# Mutating a minibinder against a META domain protein

The target is a META domain-containing protein from Pseudomonadota, possibly a single domain of it. Its site consists mainly of β-strands and adjoining loops.

Target sequence: MRALAGALFALSLAACATSAPPPGNVHLAGTSWLRVDDLDANPHGATMSFTAEGASGETGCNRWFSAVTQNGEALRFGNIGTTRRACLTGMQADTERNLLQALRATRYAHYDQDALVLLDEQQTVIARFNAQ

Starting binder, 72 residues: SFEDVLKELEEKFGNGDEELEFQLDGGEPKVMRFPESFASEEEKEEARRLVEERDDISEEDRAQLLFMISIQ

Backbone model:
């Protein structure tokens, strides 16, 4: 009796490796950015600038600021503070809400070419910025 | 608490025209009146010391308040 065992190789390497970004620190201090992945951002521009101590910019409606914690590509914003101006348009208010939501959700940052990309805890891209 | 520190900062320095809003974890936003710039470096250092002396806030909240002060 010959038993022919067909070897079924299931090559499921479920590396749930989210593709790791390139190694190395994202250097943010002294850089300035304009958000470009929110179609409503262009008329009123959400911006983000970094110092060694934190980040600040325009929401498209108000100024915003936050301390940041960074360790390699891990990035987190603190309690976000804003000014309290009334937005002139619904588009400005939408730009503001969308930026603040992205900042609160941020857990990682890396460069994609010349763009700065923010990612959430699942490493999903949630915001994209071009250098200013 | 973070809110208590904001109230103390507002009491001592809050004669400016600008209102600031802070989104706290899981809580209602907090609003304070704070100057757009300090009148002197001495006043700014007093504000820093007030925050640095607190032992009832997290290091993240301390860093946030010190950053807020630094950009004024």
């Amino acid at each position: 009796m010959r038993a022919l065992a067909g070897a079924l190789f299931a090559l499921s390497l479920a590396a749930c490796a989210t593709s790791a970004p390139p190694p190395g620190n994202v250097h943010l201090a002294g850089t300035s950015w304009l958000r470009v992945d929110d179609l409503d951002a262009n008329p009123h521009g959400a911006t983000m600038s970094f110092t060694a101590e934190g980040a600040s910019g325009e929401t498209g409606c108000n100024r915003w600021f936050s301390a940041v914690t960074q360790n390699g590509e891990a990035l987190r914003f603190g309690n976000i503070g804003t000014t309290r101006r009334a937005c002139l348009t619904g588009m400005q208010a939408d730009t503001e809400r969308n930026l603040l939501q992205a900042l609160r959700a941020t857990r990682y940052a890396h460069y994609d070419q010349d763009a700065l990309v923010l990612l959430d805890e699942q490493q999903t891209v949630i915001a994209r910025f071009n250098a200013q | 608490s973070f809110e208590d520190v904001l109230k103390e900062l507002e009491e001592k320095f809050g004669n400016g025209d600008e209102e600031l809003e802070f989104q706290l974890d899981g809580g209602e936003p907090k609003v304070m009146r704070f100057p757009e710039s300090f009148a002197s470096e001495e006043e700014k250092e007093e504000a820093r010391r007030l925050v640095e002396e607190r032992d009832d806030i997290s290091e993240e909240d301390r860093a946030q308040l010190l950053f807020m002060i630094s950009i004024q």

None of these binders has been made or assayed; all structures and outcomes are computed.

The binder's first strand and following loop pair with the target backbone at T82 and I80. Its E18 forms a salt bridge with target R63, as E19 and E21 do with R84. Binder L20, F22, M68 and I71 surround target F65, while Q64, in the third helix, hydrogen-bonds to the backbone of target A67 and N79. Each mutant is built on the running best, initially this design.

## Mutant 1

E19D with M68Q comes out behind in the prediction. The shorter aspartate loses the salt bridge to target R84, and polar glutamine only grazes target F65. Binder L20 and F22 also leave that ring, so either lost charge pairing or looser packing could be responsible.

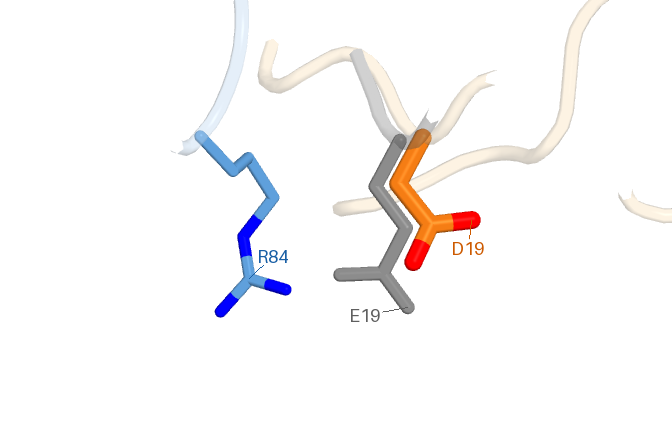
E19D beside target R84, with the old side chain gray, the new one orange and the target blue. Dashes in these pictures mark polar contacts in a single prediction; a bond that most other predictions lack is treated as absent in the text.

## Mutant 2

E18D plus D25R leaves the prediction about level and is not kept. Aspartate gives up target R63 and T83, and the loop arginine sits near like-charged target R76. Both look unfavorable, so the contacts do not explain the tie.

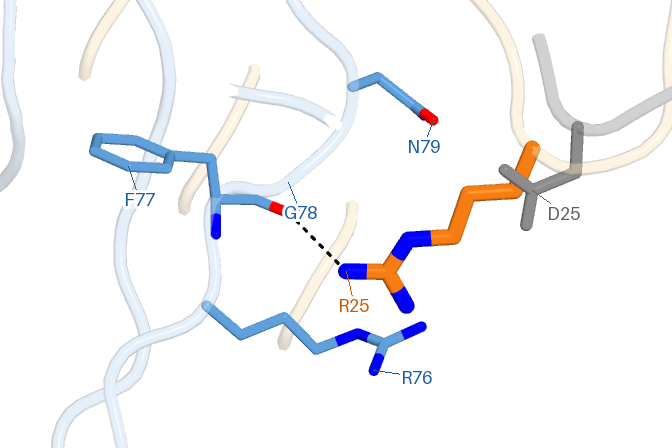
D25R near target R76 and N79.

## Mutant 3

Together, F2R, E19S and E21F come out far behind, with no reliably modelled complex. F2, in the first helix, had only brushed target N79; removing both carboxylates facing target R84 seems the likelier cause.

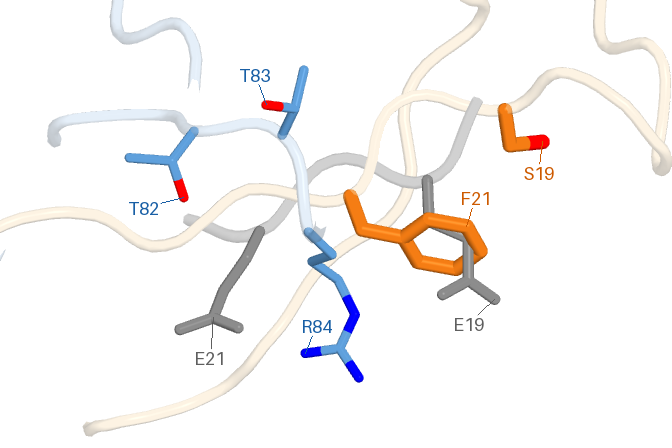
E21F and E19S laid onto the earlier pose, by target T82, T83 and R84.

## Mutant 4

The prediction puts Q23Y with A63K behind. The loop tyrosine keeps the backbone bond to target I80 and adds packing against L100. Lysine, in the third helix, only skims the target, while neighboring Q64 loses target S66. Either mutation could carry the cost.

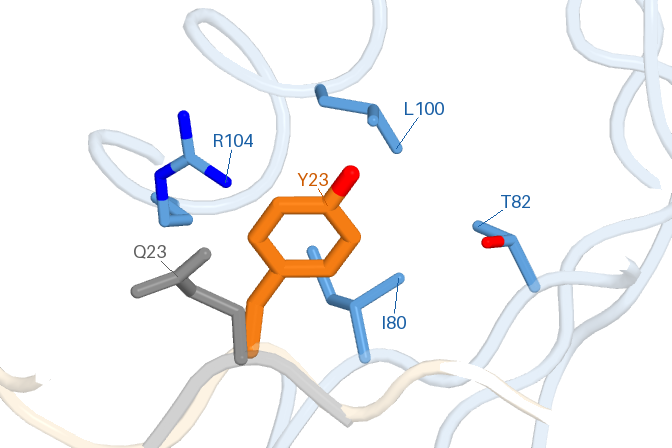
Q23Y among target I80, L100 and R104.

## Mutant 5

E21Y and A63G land far behind. Tyrosine retains the backbone bond to target T82 and lies against R84, but cannot pair with its charge. Glycine loses a faint contact with target A67 and may destabilize the helix. A new salt bridge from binder E36 to target R63 apparently cannot compensate.

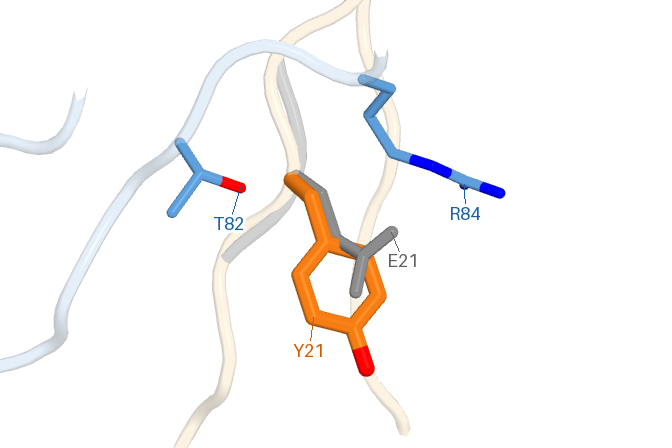
E21Y beside target T82 and R84.

## Mutant 6

With E21W and A63W, the binder falls far behind and cannot be placed with confidence. The strand loses an acid facing target R84, and tryptophan may be too bulky where alanine sat near target A67.

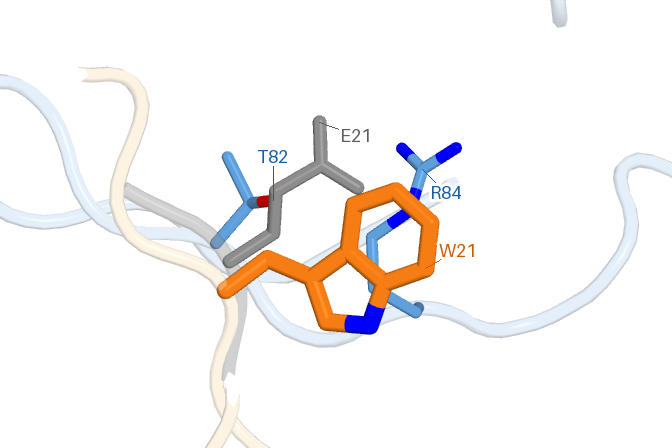
E21W with target T82 and R84.

## Mutant 7

F2Y, E18H and E21R come out behind. Position 2 stays marginal. Histidine still touches target T83, and arginine keeps T82 and R84, but the salt bridges from these positions vanish, suggesting that packing does not replace complementary charge.

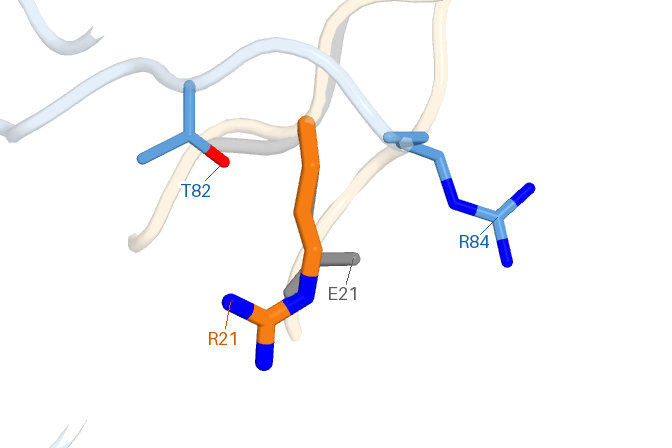
E21R next to target T82 and R84.

## Mutant 8

Combining E21D and Q64R puts the design behind. Aspartate preserves the bridge to target R84, but the long arginine loses glutamine's hydrogen bonds to the backbone of target A67 and N79. Binder Q23 also unpairs from target I80, so the disturbance seems to spread.

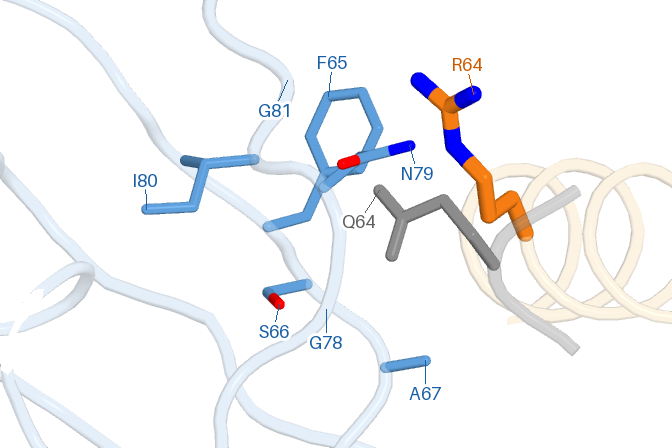
Q64R among target F65, A67 and N79.

## Mutant 9

E19D, A63T and Q64V finish behind in the prediction. This time D19 holds target R84, adding a backbone bond, and threonine rests on target A67. Valine meets target F65, but its side chain cannot hydrogen-bond as glutamine's did, which may outweigh those gains.

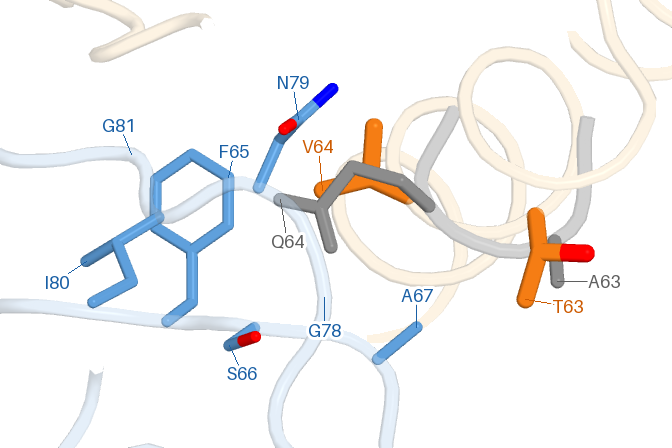
Q64V and A63T near target F65, A67 and N79.

## Mutant 10

E21M paired with F22M comes out behind. M21 keeps the strand pairing but forfeits the salt bridge to target R84; M22 reaches target F65 but no longer G81. Both the charge and the flat ring may matter.

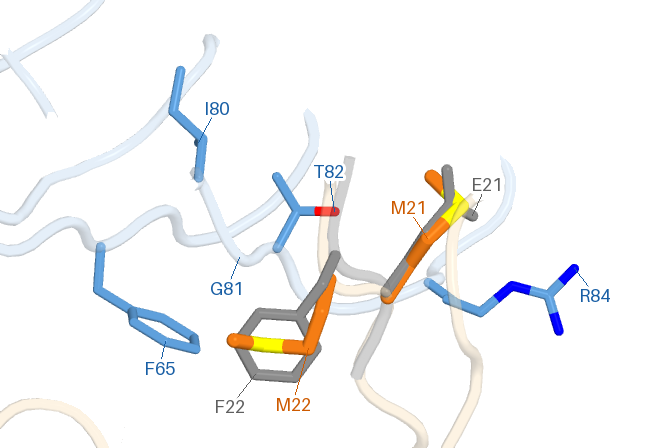
E21M and F22M by target F65, G81 and R84.

## Mutant 11

The prediction places E18D, E21F and Q23V far behind, without a dependable binding mode. All alter the segment that runs along the target's strand. Replacing the acid opposite target R84 with an aromatic is again a suspect, though not isolated.

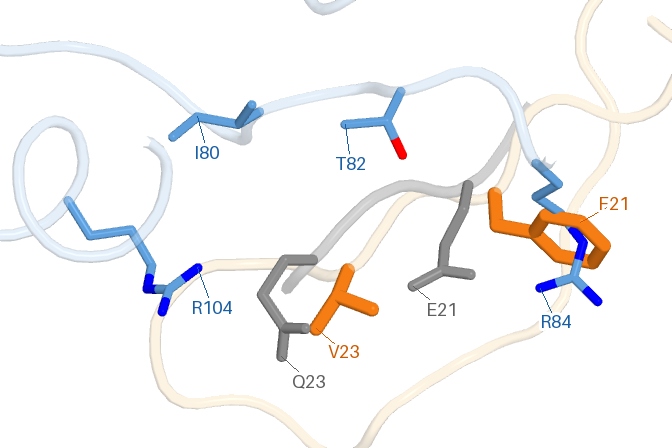
E21F and Q23V superimposed on the earlier pose, near target I80, T82 and R84.

## Mutant 12

L24M, D25Q and K30V come out ahead in the prediction, and all enter the running best. In the loop, methionine lies against target N79 as leucine did and glutamine stays peripheral; V30, on the second strand, makes no lasting contact. Binder D61 loses its hydrogen bond to N79, and Q64 its packing there, so the contacts leave the gain unexplained.

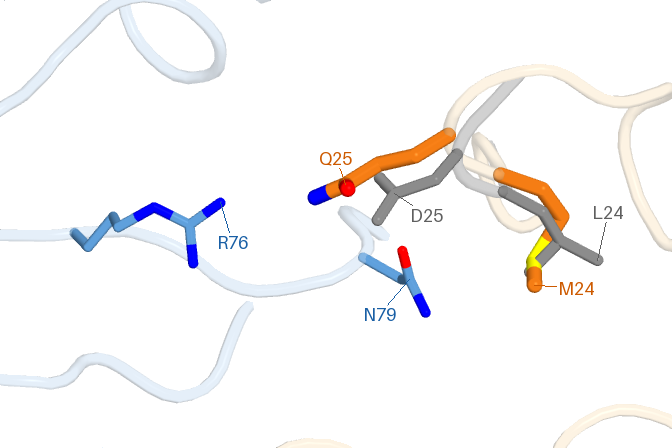
L24M and D25Q beside target R76 and N79.

## Mutant 13

F2L, L20M and E21K drop far behind the new running best. Leucine loses the packing F2 now has with target N79, while M20 adds target T82 to its neighbors. Lysine swaps the salt bridge with target R84 for a like charge, plausibly the largest penalty.

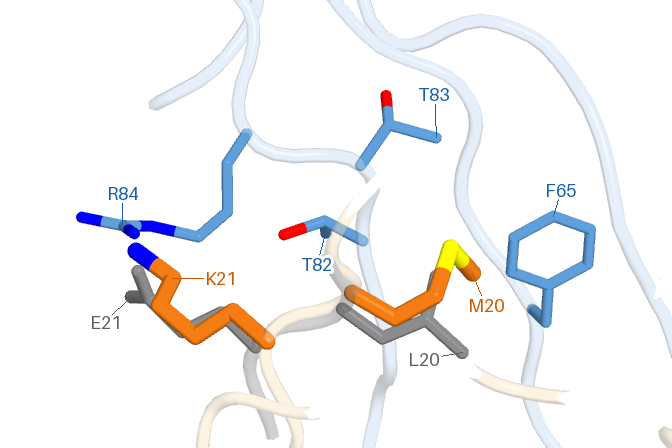
L20M and E21K with target F65, T82 and R84.

## Mutant 14

E18T, F22D and M24L come out far behind, leaving the binder's placement uncertain. Threonine cannot form a salt bridge with target R63, but losing that was tolerated earlier. Forcing a charge into the nonpolar cluster around target F65 probably costs more.

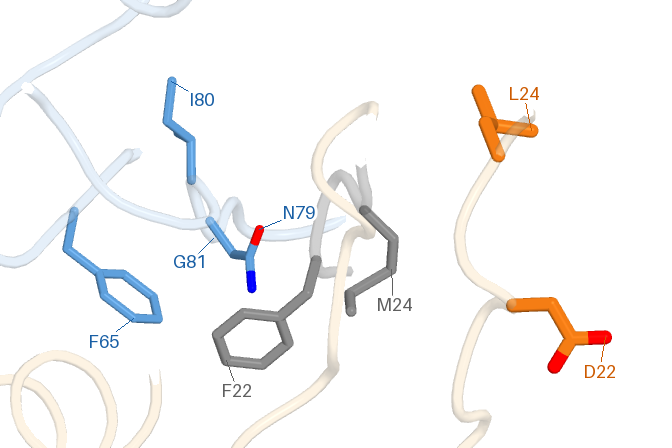
F22D and M24L laid onto the earlier pose, by target F65, N79 and G81.

## Mutant 15

E19S with F22A also ends far behind, with no trustworthy docking. Serine removes a charged partner of target R84, and alanine is presumably too small to cover target F65 and G81.

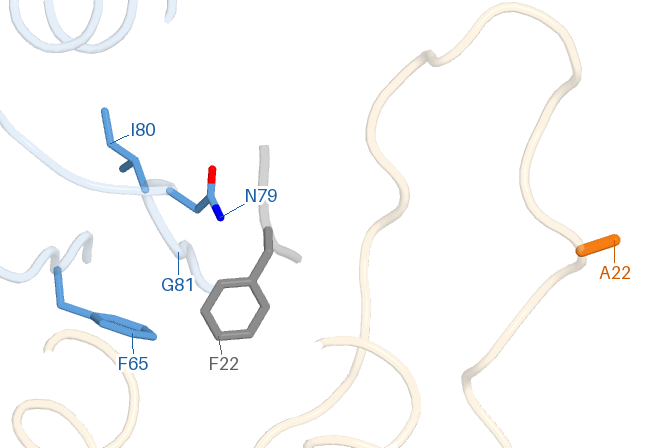
F22A overlaid on the earlier pose, near target F65 and G81.

## Mutant 16

Q23L and Q64N move ahead in the prediction, and both are carried forward. Leucine keeps the backbone bond to target I80 and adds hydrophobic contact with L100. Asparagine lets go of target S66, but its shorter amide still bonds to the backbone of A67 and N79. Extra packing with hydrogen bonds intact may explain the gain, although Y23 also reached L100 in a mutant that fell behind.

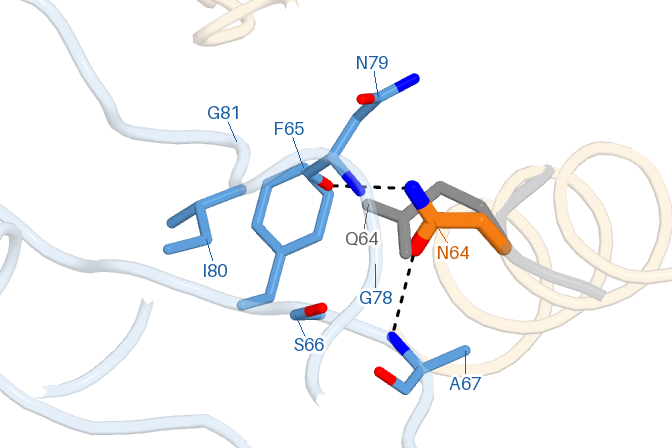
Q64N among target S66, A67 and N79.

## Mutant 17

M24L and P29V come out about even, so the running best stands. Leucine takes over the contact with target N79, and the loop valine stays off the interface. New contacts from binder L23 and Q25 to target R104, and Q25 to R76, may offset L23 leaving target L100 and N64 losing its bond to A67.

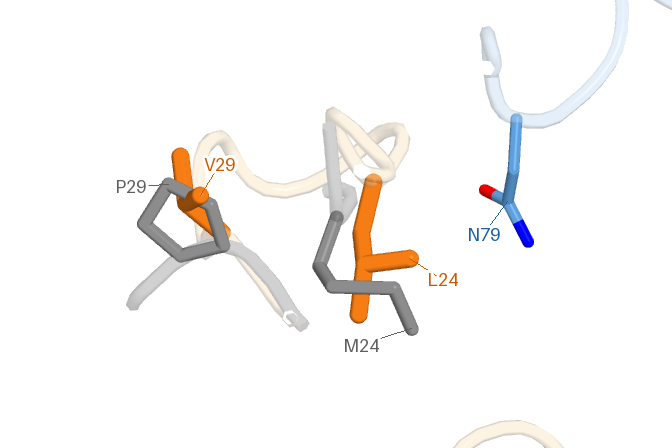
M24L and P29V with target N79.

## Mutant 18

The prediction hardly shifts for M24L with M32A, and neither is kept. L24 touches target N79 and hydrogen-bonds through its backbone to R104; position 32, on the second strand, has no stable contact before or after. Leucine and methionine seem interchangeable at 24.

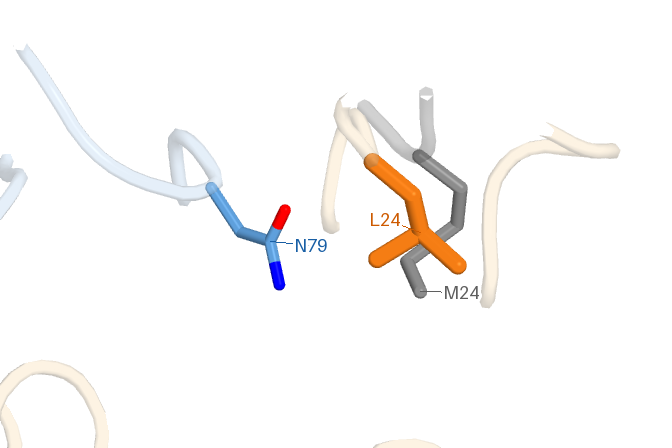
M24L beside target N79.

## Mutant 19

E21D and E36R come out behind. Aspartate retains glutamate's interactions with target T82 and R84, though binder E19 stops packing against R84. The loop arginine scarcely meets target R63. Shorter reach or charge repulsion could contribute, but the contacts do not settle it.

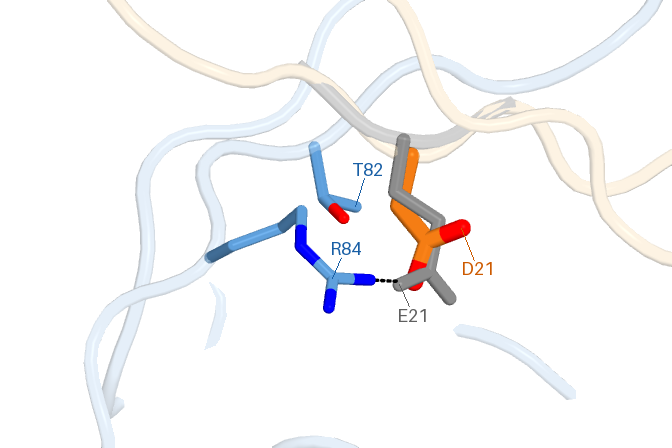
E21D beside target T82 and R84.

## The final design

Mutant 16 is the overall best. Carrying Q23L, L24M, D25Q, K30V and Q64N, it comes out far ahead of the start, with a confidently predicted interface.

Final sequence: SFEDVLKELEEKFGNGDEELEFLMQGGEPVVMRFPESFASEEEKEEARRLVEERDDISEEDRANLLFMISIQ

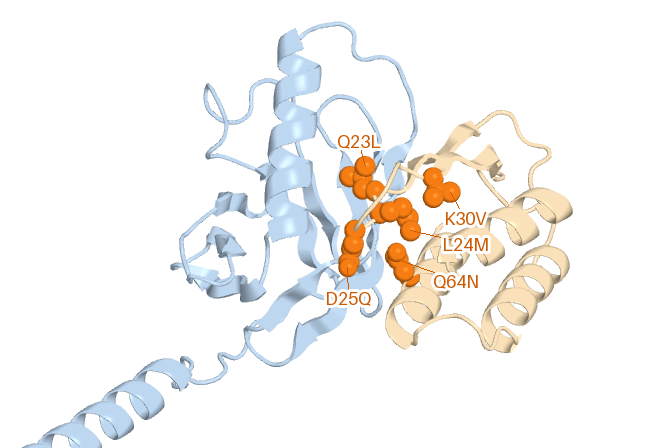
The final complex, with the target pale blue, the binder pale orange and side chains changed from the start as orange spheres.

## What this target wants

The predictions favor a binder strand and loop paired with the backbone of target I80, T82 and R84, with acids at binder 19 and 21 facing R84. Glutamate looks preferred at 21: every replacement falls behind, even aspartate, though always alongside other mutations. Binder E18's bridge to target R63 appears more dispensable.

Around target F65, the favored designs keep binder L20, F22, M68 and I71 hydrophobic, with F67 covering the neighboring strands; F67 and I71 were never varied. The best combines leucine at 23, reaching target L100, with an amide at 64 that bonds to the target backbone. Position 24 accepts leucine or methionine.

The predictions argue against aromatic or positive residues at binder 21, small or acidic ones at 22, and trading the amide at 64 for arginine or valine.